Interviewer: The target is ribosomal protein S18-alanine N-acetyltransferase from Enterococcus.

Target sequence: MKNKLTLRRYYKHEEPTCLYELAAASYGQSPWRLDQFADDLRGERSLYFVAELAETSSPVGFISCHQILDEVEITNLAVHPSWSRQGIAKALLATLFATVASGEQLTKVFLEVRMSNEKAQQLYLGRGFEEISRRKHYYENPAEDALIMCKILPKLP

Starting minibinder sequence: MKKATKNQMKNSRMFFMKRLDYFQSELLRENGGVSEEIKEELEEIYDEFQKAADELIKKHFPKGESDITLDEFEKLLKDLLKEHMKEMEEALQ

Computed backbone of the complex, before any changes:
């Protein structure tokens, strides 16, 4: 049975707790502390979007980024494991792309991903990201190389 | 005006590192067939940018407190980025 989802902007005044909890559930351990999510959510350059169950407004995933002009960096993408394999990550990416695309210039979207994270790599490749670099010892705990990826968004007509 | 946190400065540094990654990848694509010596020189310039950005964070976090706004810090990073991009272009000439 498919559950209906609402994808919406998550605004600066909203509580950061669900972001921390979704990240912890998705990654097994949150990459940021709660206070770091709070600070980032309120940042001038930050855009956050959440996927919620339409009936309950319960958050089941989110994506976040920083944007400076025509350059965007995805900072987090997390989907609760109980809701995996339902296209939520793809929908969150599509919502981000639609929001940051420009009619005036090509938007570059960047991210990094652990070399061992094959699922995320395949997701990003399937969404039009390409590898631009590999950086040694980029991650810690455990130490691991990163794949740096970029997607160029087409201009809006 | 609110001063940048150390975490904000570190995150901004990482964003600017990706911009330099992209610039380097475009230079290599445009100039396919560059020597291994030039490839190594580009990697050294990338590493110098990373080191310089880290020193910039240290400089503006004296006594455990930030003395700079995020906008001001990013202007300094932009200048640093432009300087290293120019060095990469010059390495190909």
């Amino acid at each position: 049975m498919k559950n209906k989802l609402t994808l919406r902007r998550y605004y600066k005044h909203e509580e950061p707790t669900c972001l921390y909890e979704l990240a912890a559930a998705s990654y097994g351990q949150s990459p940021w502390r709660l206070d770091q999510f709070a600070d980032d959510l309120r940042g001038e350059r930050s855009l956050y979007f959440v996927a919620e169950l339409a009936e309950t407004s319960s958050p089941v995933g989110f994506i976040s980024c920083h944007q400076i002009l025509d350059e965007v960096e995805i900072t987090n993408l997390a989907v609760h494991p109980s809701w995996s394999r339902q296209g939520i990550a793809k929908a969150l990416l599509a919502t981000l792309f639609a929001t940051v695309a420009s009619g005036e210039q090509l938007t570059k979207v960047f991210l990094e991903v652990r070399m061992s994270n094959e699922k995320a790599q395949q997701l990003y490749l399937g969404r039009g990201f390409e590898e631009i670099s590999r950086r040694k010892h980029y991650y810690e705990n455990p130490a691991e190389d990163a794949l740096i990826m970029c997607k160029i968004l087409p201009k809006l007509p | 005006m609110k001063k940048a946190t150390k975490n904000q400065m570190k995150n901004s540094r990482m964003f600017f590192m990706k911009r330099l990654d992209y610039f380097q990848s475009e230079l290599l694509r445009e100039n396919g067939g560059v020597s291994e010596e030039i490839k190594e020189e580009l990697e050294e310039i990338y590493d110098e940018f990373q080191k310089a950005a880290d020193e910039l964070i240290k400089k503006h976090f004296p006594k455990g407190e930030s003395d700079i706004t995020l906008d001001e810090f990013e202007k300094l990073l932009k200048d640093l980025l432009k300087e290293h991009m120019k060095e990469m272009e010059e390495a190909l000439q």

Designer: All structures and binding effects here come from computation rather than measurement.

Interviewer: What does Glu74→Leu, in the binder's third helix, do?

Designer: This variant is predicted to bind much worse. The glutamate lies against the target's Arg45 and forms a salt bridge with it, whereas leucine hardly reaches that arginine. Losing the charge pair probably explains the drop.

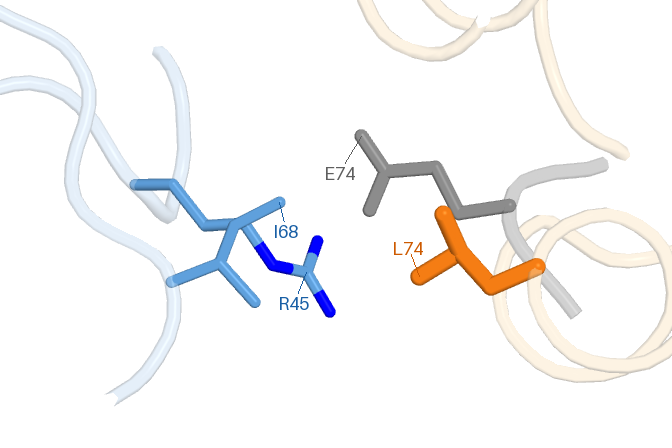
Glu74→Leu near target Arg45 and Ile68, with the old side chain gray, the new one orange and target residues blue. Each close-up shows one of several predicted models, with close polar atoms joined by dashes; the description keeps to bonds found in a majority of the models.

Interviewer: What about Phe16→Pro, in the first helix?

Designer: It is predicted to bind far worse. Neither residue keeps a steady hold on the target, but the binder's nearby Lys18 loses its contact with target Leu111 and its hydrogen bond to target Tyr138. Proline lacks a backbone amide hydrogen, so it may distort the helix that positions this lysine.

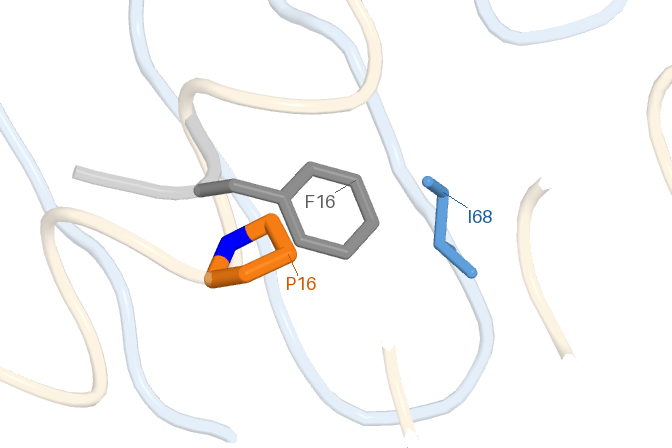
Phe16→Pro, shown with target Ile68.

Interviewer: And changing that lysine itself, Lys18→Ile?

Designer: Much worse binding is predicted, with no reliable placement of the binder. The lysine forms salt bridges with the target's Glu73 and Glu112, hydrogen-bonds to its Tyr138, and rests against its Phe110, Leu111 and Ile148. Short, uncharged isoleucine presumably cannot satisfy this acidic site.

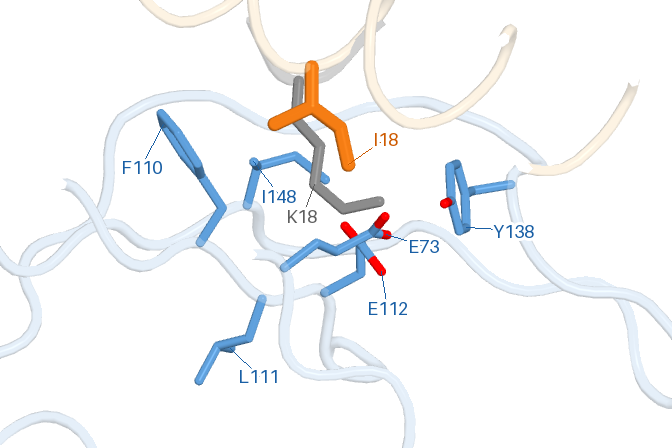
Lys18→Ile among target Glu73, Phe110, Glu112 and Tyr138.

Interviewer: How do Lys18→Arg, Glu43→Arg and Glu74→Lys fare together?

Designer: The combination is predicted to bind far worse, and its bound arrangement is uncertain. Binder Glu43, in the second helix, normally pairs with target Arg135, as binder Glu74 does with target Arg45. Reversing those charges could cause repulsion, and arginine may fit poorly at position 18, but the effects cannot be separated.

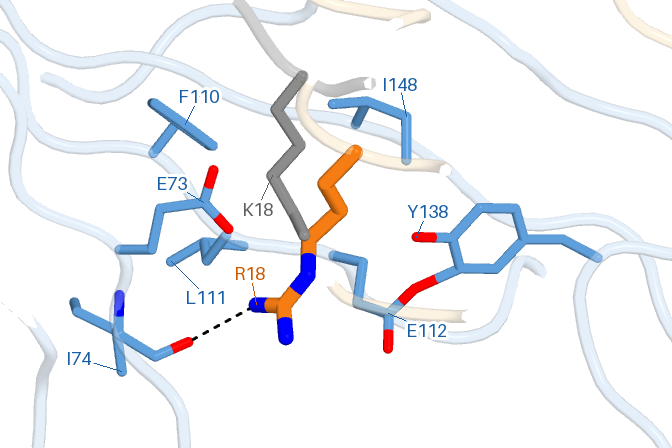
Lys18→Arg, with target residues including Glu73, Phe110, Glu112 and Tyr138.

Interviewer: What happens with Phe15→Leu, in the first helix?

Designer: This one is predicted to bind much better, and it becomes the parent sequence. Leucine keeps the contacts with target Ile68, Glu71, Glu73 and Phe110, while giving up those with His66 and Val72 and a backbone hydrogen bond to Glu73. The binder's Phe16 and Glu74 now also reach target Ile68, suggesting that the smaller side chain lets the helices settle more comfortably.

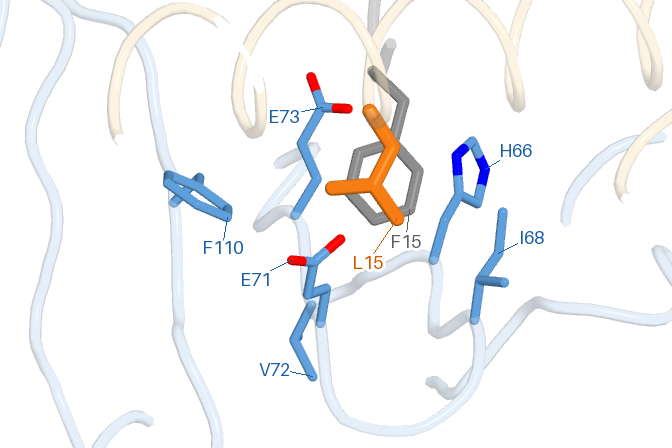
Phe15→Leu beside target His66, Ile68, Glu71, Val72, Glu73 and Phe110.

Interviewer: What of Leu15→Met with Tyr22→Leu and Leu70→Ile?

Designer: Predicted binding is about the same, so the parent sequence stays. Methionine trades target Phe110 for Val72. At binder position 22, leucine keeps the tyrosine's contacts with target Lys108, Phe110 and Ile132 but misses Cys150 and Ile152. In the third helix, isoleucine only grazes target Arg45, where leucine touches it and Glu44. The contacts don't explain why these losses cost so little.

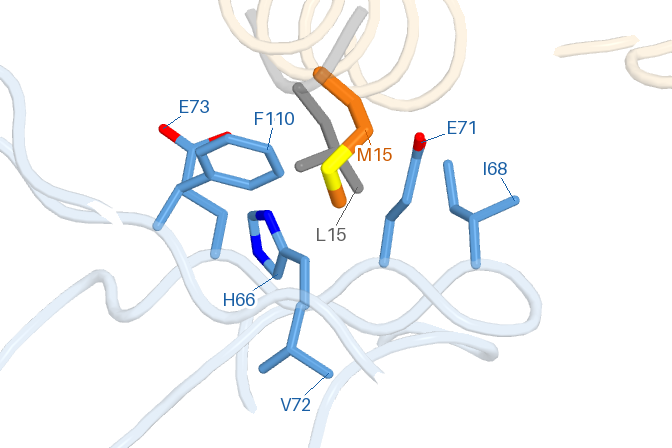
Leu15→Met, with target residues including Ile68, Val72 and Phe110.

Interviewer: How does Asp71→Arg, in the third helix, compare?

Designer: It is predicted to bind worse than the parent sequence. The aspartate sits near the like charge of target Glu44, but forms a salt bridge with target Arg45. Arginine loses that bridge, which seems to matter more than relieving any repulsion.

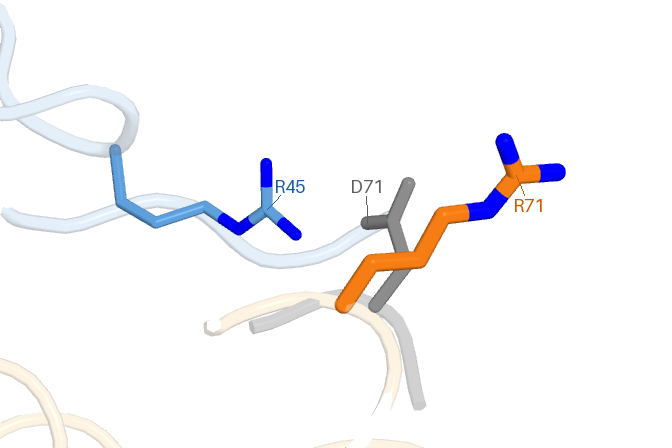
Asp71→Arg next to target Arg45.

Interviewer: And next door, Leu70→Tyr?

Designer: The prediction is for worse binding. Tyrosine adds a hydrogen bond to target Arg45 but gives up leucine's contact with target Glu44. The binder's Leu15, Phe16 and Lys18 also lose packing against target Glu73, Ile68 and Glu112, respectively, so the larger ring may nudge the first helix out of place.

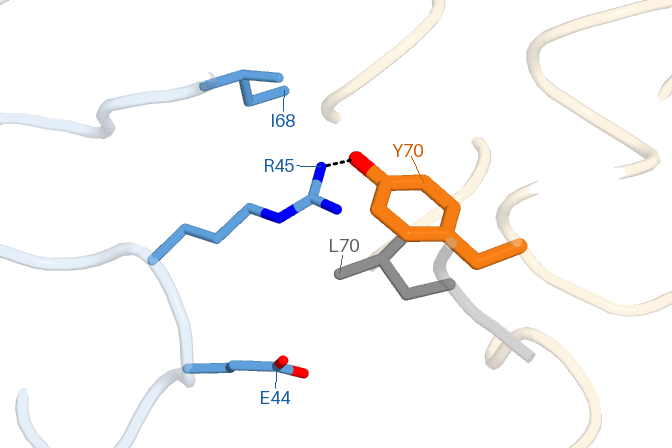
Leu70→Tyr with target Glu44, Arg45 and Ile68.

Interviewer: What does Asp21→Leu do in the first helix?

Designer: The variant is predicted to bind better and takes over as the parent sequence. Aspartate hydrogen-bonds to target Ser133 and forms a salt bridge with target Arg135. Leucine nestles against both and reaches target Ile148 as well. Nonpolar packing apparently outweighs the lost polar links, including a hydrogen bond from binder Gln24 to that arginine.

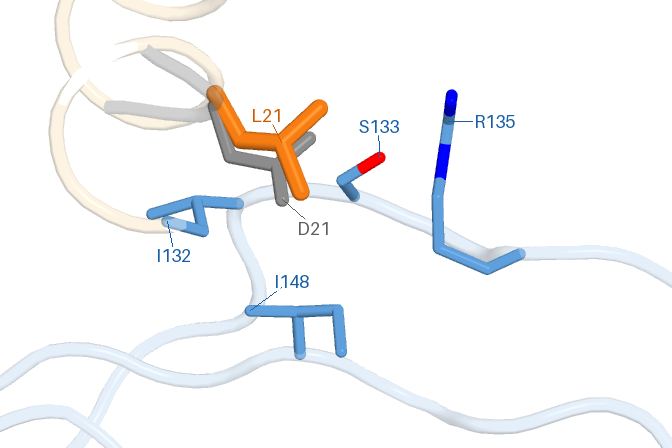
Asp21→Leu beside target Ile132, Ser133, Arg135 and Ile148.

Interviewer: And Leu21→Trp at the same spot?

Designer: That is predicted to bind far worse. Tryptophan leaves target Ser133, reaches Glu112 and Tyr138, and makes a backbone hydrogen bond with Arg135. Meanwhile, binder Leu15 comes away from target Glu71, Val72 and Phe110. The bulky ring seems to win local contacts at the expense of the wider fit.

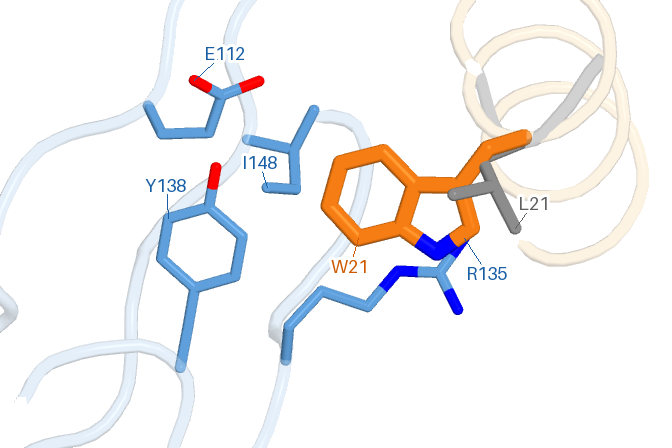
Leu21→Trp near target Glu112, Arg135, Tyr138 and Ile148, with the old binder laid onto the new pose.

Interviewer: What comes of Arg29→Gln, Glu43→Val and Tyr46→Arg?

Designer: Together they are predicted to bind much worse, and no dependable complex emerges. Binder Arg29, in the first helix, only brushes target Glu130, while binder Glu43 and Tyr46 hold target Arg135 from the second. Removing an acid and adding a positive charge beside that arginine is a plausible cause, though no change is isolated.

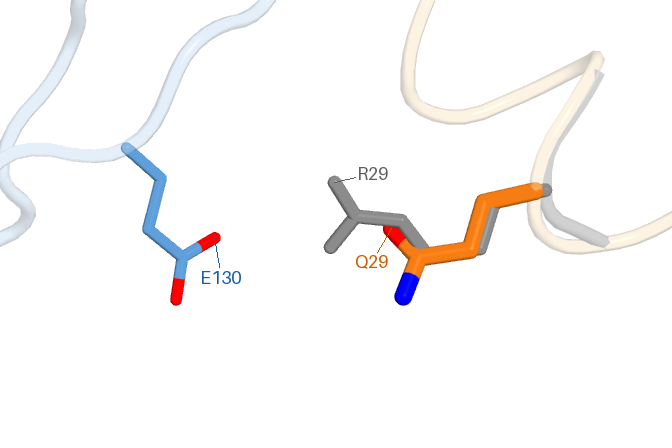
Arg29→Gln near target Glu130, with the variant laid onto the parent's pose.

Interviewer: How about Leu21→Phe, Glu43→Asp and Leu70→Arg?

Designer: This variant is predicted to bind far worse, with its position on the target unresolved. Phenylalanine may crowd the site by target Ile148, aspartate may fall short of target Arg135, and the new arginine may repel target Arg45. Any of these could contribute.

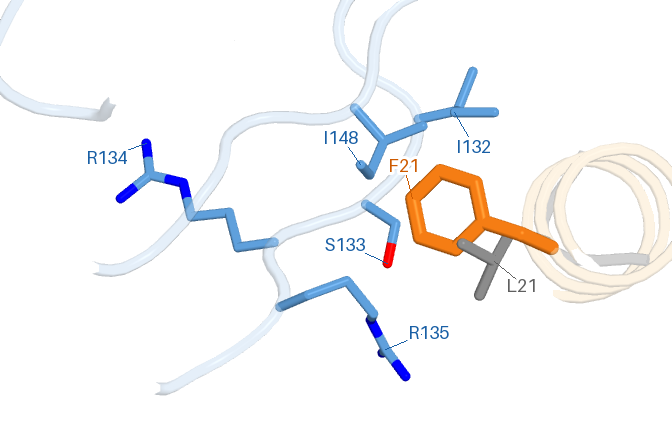
Leu21→Phe near target Ser133, Arg135 and Ile148, with the variant superimposed on the parent's pose.

Interviewer: What does Leu15→Phe do, now that the binder carries Leu21?

Designer: Restoring phenylalanine gives much worse predicted binding. The ring touches target His66, Ile68 and Glu71 but loses leucine's contacts with Val72, Glu73 and Phe110. The binder shifts, and its Lys18 no longer packs against target Phe110 and Glu112. Again, the ring appears too bulky for this site.

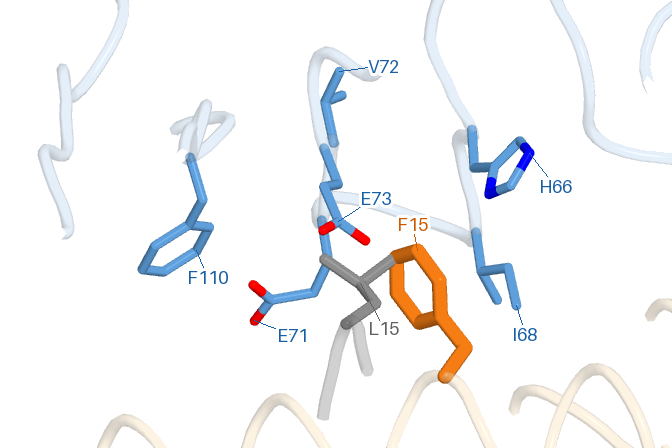
Leu15→Phe among target His66, Ile68, Glu71, Val72, Glu73 and Phe110.

Interviewer: What happens with Gln8→Glu, Arg19→Met and Asp67→Thr?

Designer: The set is predicted to bind better, and all three enter the parent sequence. In the first helix, binder Glu8 hydrogen-bonds to the backbone of target Glu44 despite their like charges, where glutamine hardly makes contact. Binder Met19 still lies against target Glu71, shedding arginine's salt bridge there but also its closeness to the positive target Lys108. Neither residue at binder loop position 67 makes lasting contact. The new hydrogen bond or reduced repulsion could help, but neither can be credited alone.

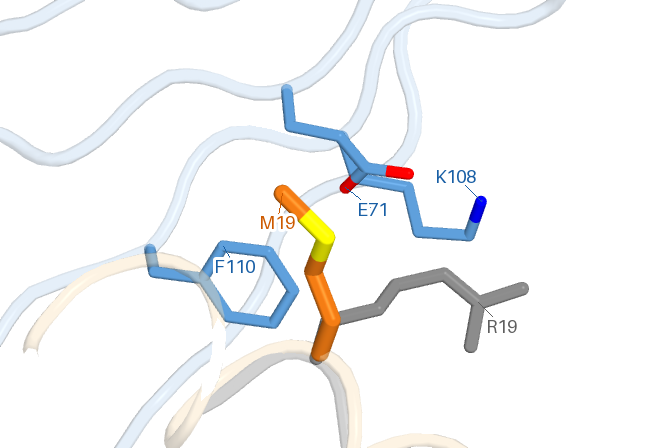
Arg19→Met with target Glu71, Lys108 and Phe110.

Interviewer: And Met14→Phe, Leu15→Phe and Leu21→Met, all in the first helix?

Designer: Far worse binding is predicted, without a trustworthy bound structure. Binder Met14 only skims target Glu73, Glu112 and Tyr138, whereas both leucines are well packed. Phenylalanine at position 15 is unfavorable by itself in the previous parent sequence, making it a likely contributor, though the other changes may matter too.

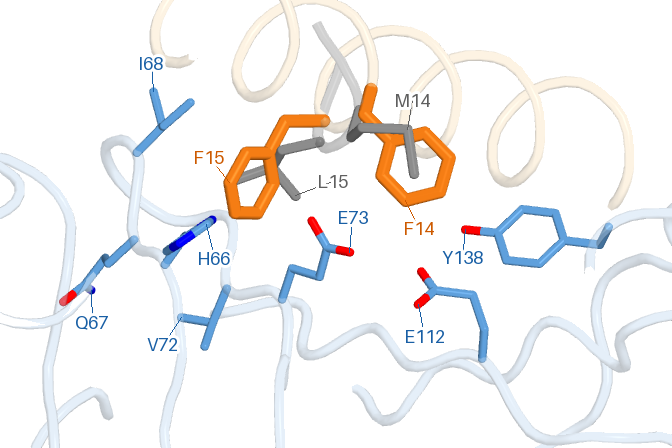
Leu15→Phe and Met14→Phe, with target residues including His66, Ile68, Glu73 and Tyr138.

Interviewer: What does Phe16→Trp do?

Designer: It is predicted to bind about as well as the parent sequence, which is kept. Either ring rests on target Ile68, and tryptophan adds a hydrogen bond to target Glu71. Others appear elsewhere, including from binder Lys18 to target Tyr138, yet these extra contacts bring no clear benefit.

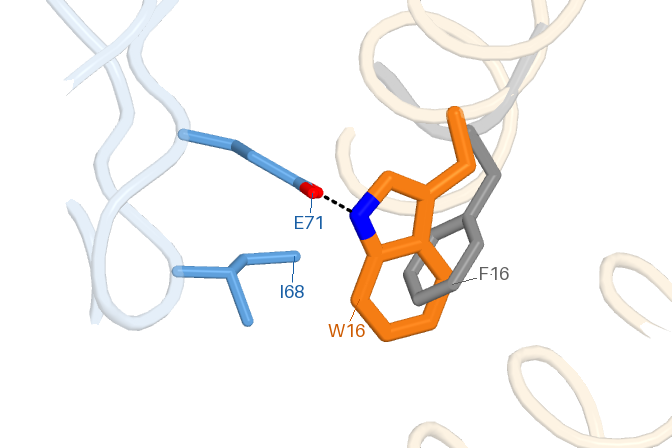
Phe16→Trp beside target Ile68 and Glu71.

Interviewer: Which design comes out best overall?

Designer: The one carrying Gln8→Glu, Phe15→Leu, Arg19→Met, Asp21→Leu and Asp67→Thr. It is predicted to bind much better than the starting design, with a confidently modelled interface.

Its sequence is: MKKATKNEMKNSRMLFMKMLLYFQSELLRENGGVSEEIKEELEEIYDEFQKAADELIKKHFPKGESTITLDEFEKLLKDLLKEHMKEMEEALQ

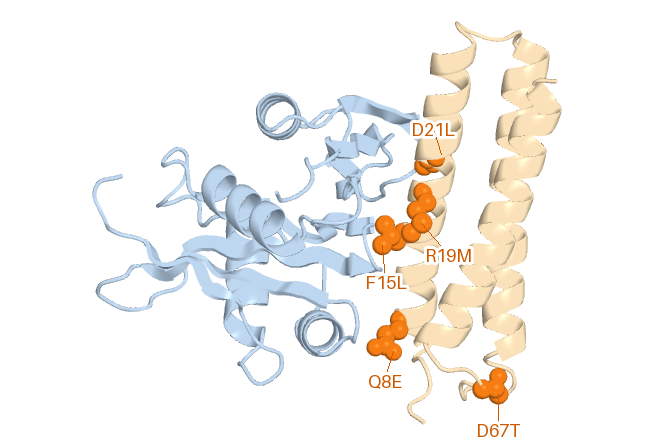
The final complex, with the target pale blue, the binder pale orange and side chains that differ from the start as orange spheres.

Interviewer: So what does this target want from a binder?

Designer: The predictions favor a first helix laid across the target's strands, with moderately sized nonpolar side chains at positions 15 and 21. Leucine suits both, facing target Ile68 and Phe110 from the former and target Arg135 and Ile148 from the latter. Between them, binder Lys18 supplies a long, positive side chain for target Glu73 and Glu112. Binder Tyr22 covers the patch around target Ile132, although leucine is tolerated there in one combination, and position 16 accepts phenylalanine or tryptophan.

On the flanks, the predictions favor acids facing the target's arginines: binder Asp71 and Glu74 for Arg45 and, less certainly, binder Glu43 for Arg135. They argue against removing those charge pairs, putting proline in the first helix, or placing aromatic rings at binder positions 15, 21 and 70, where added bulk appears to loosen the fit elsewhere.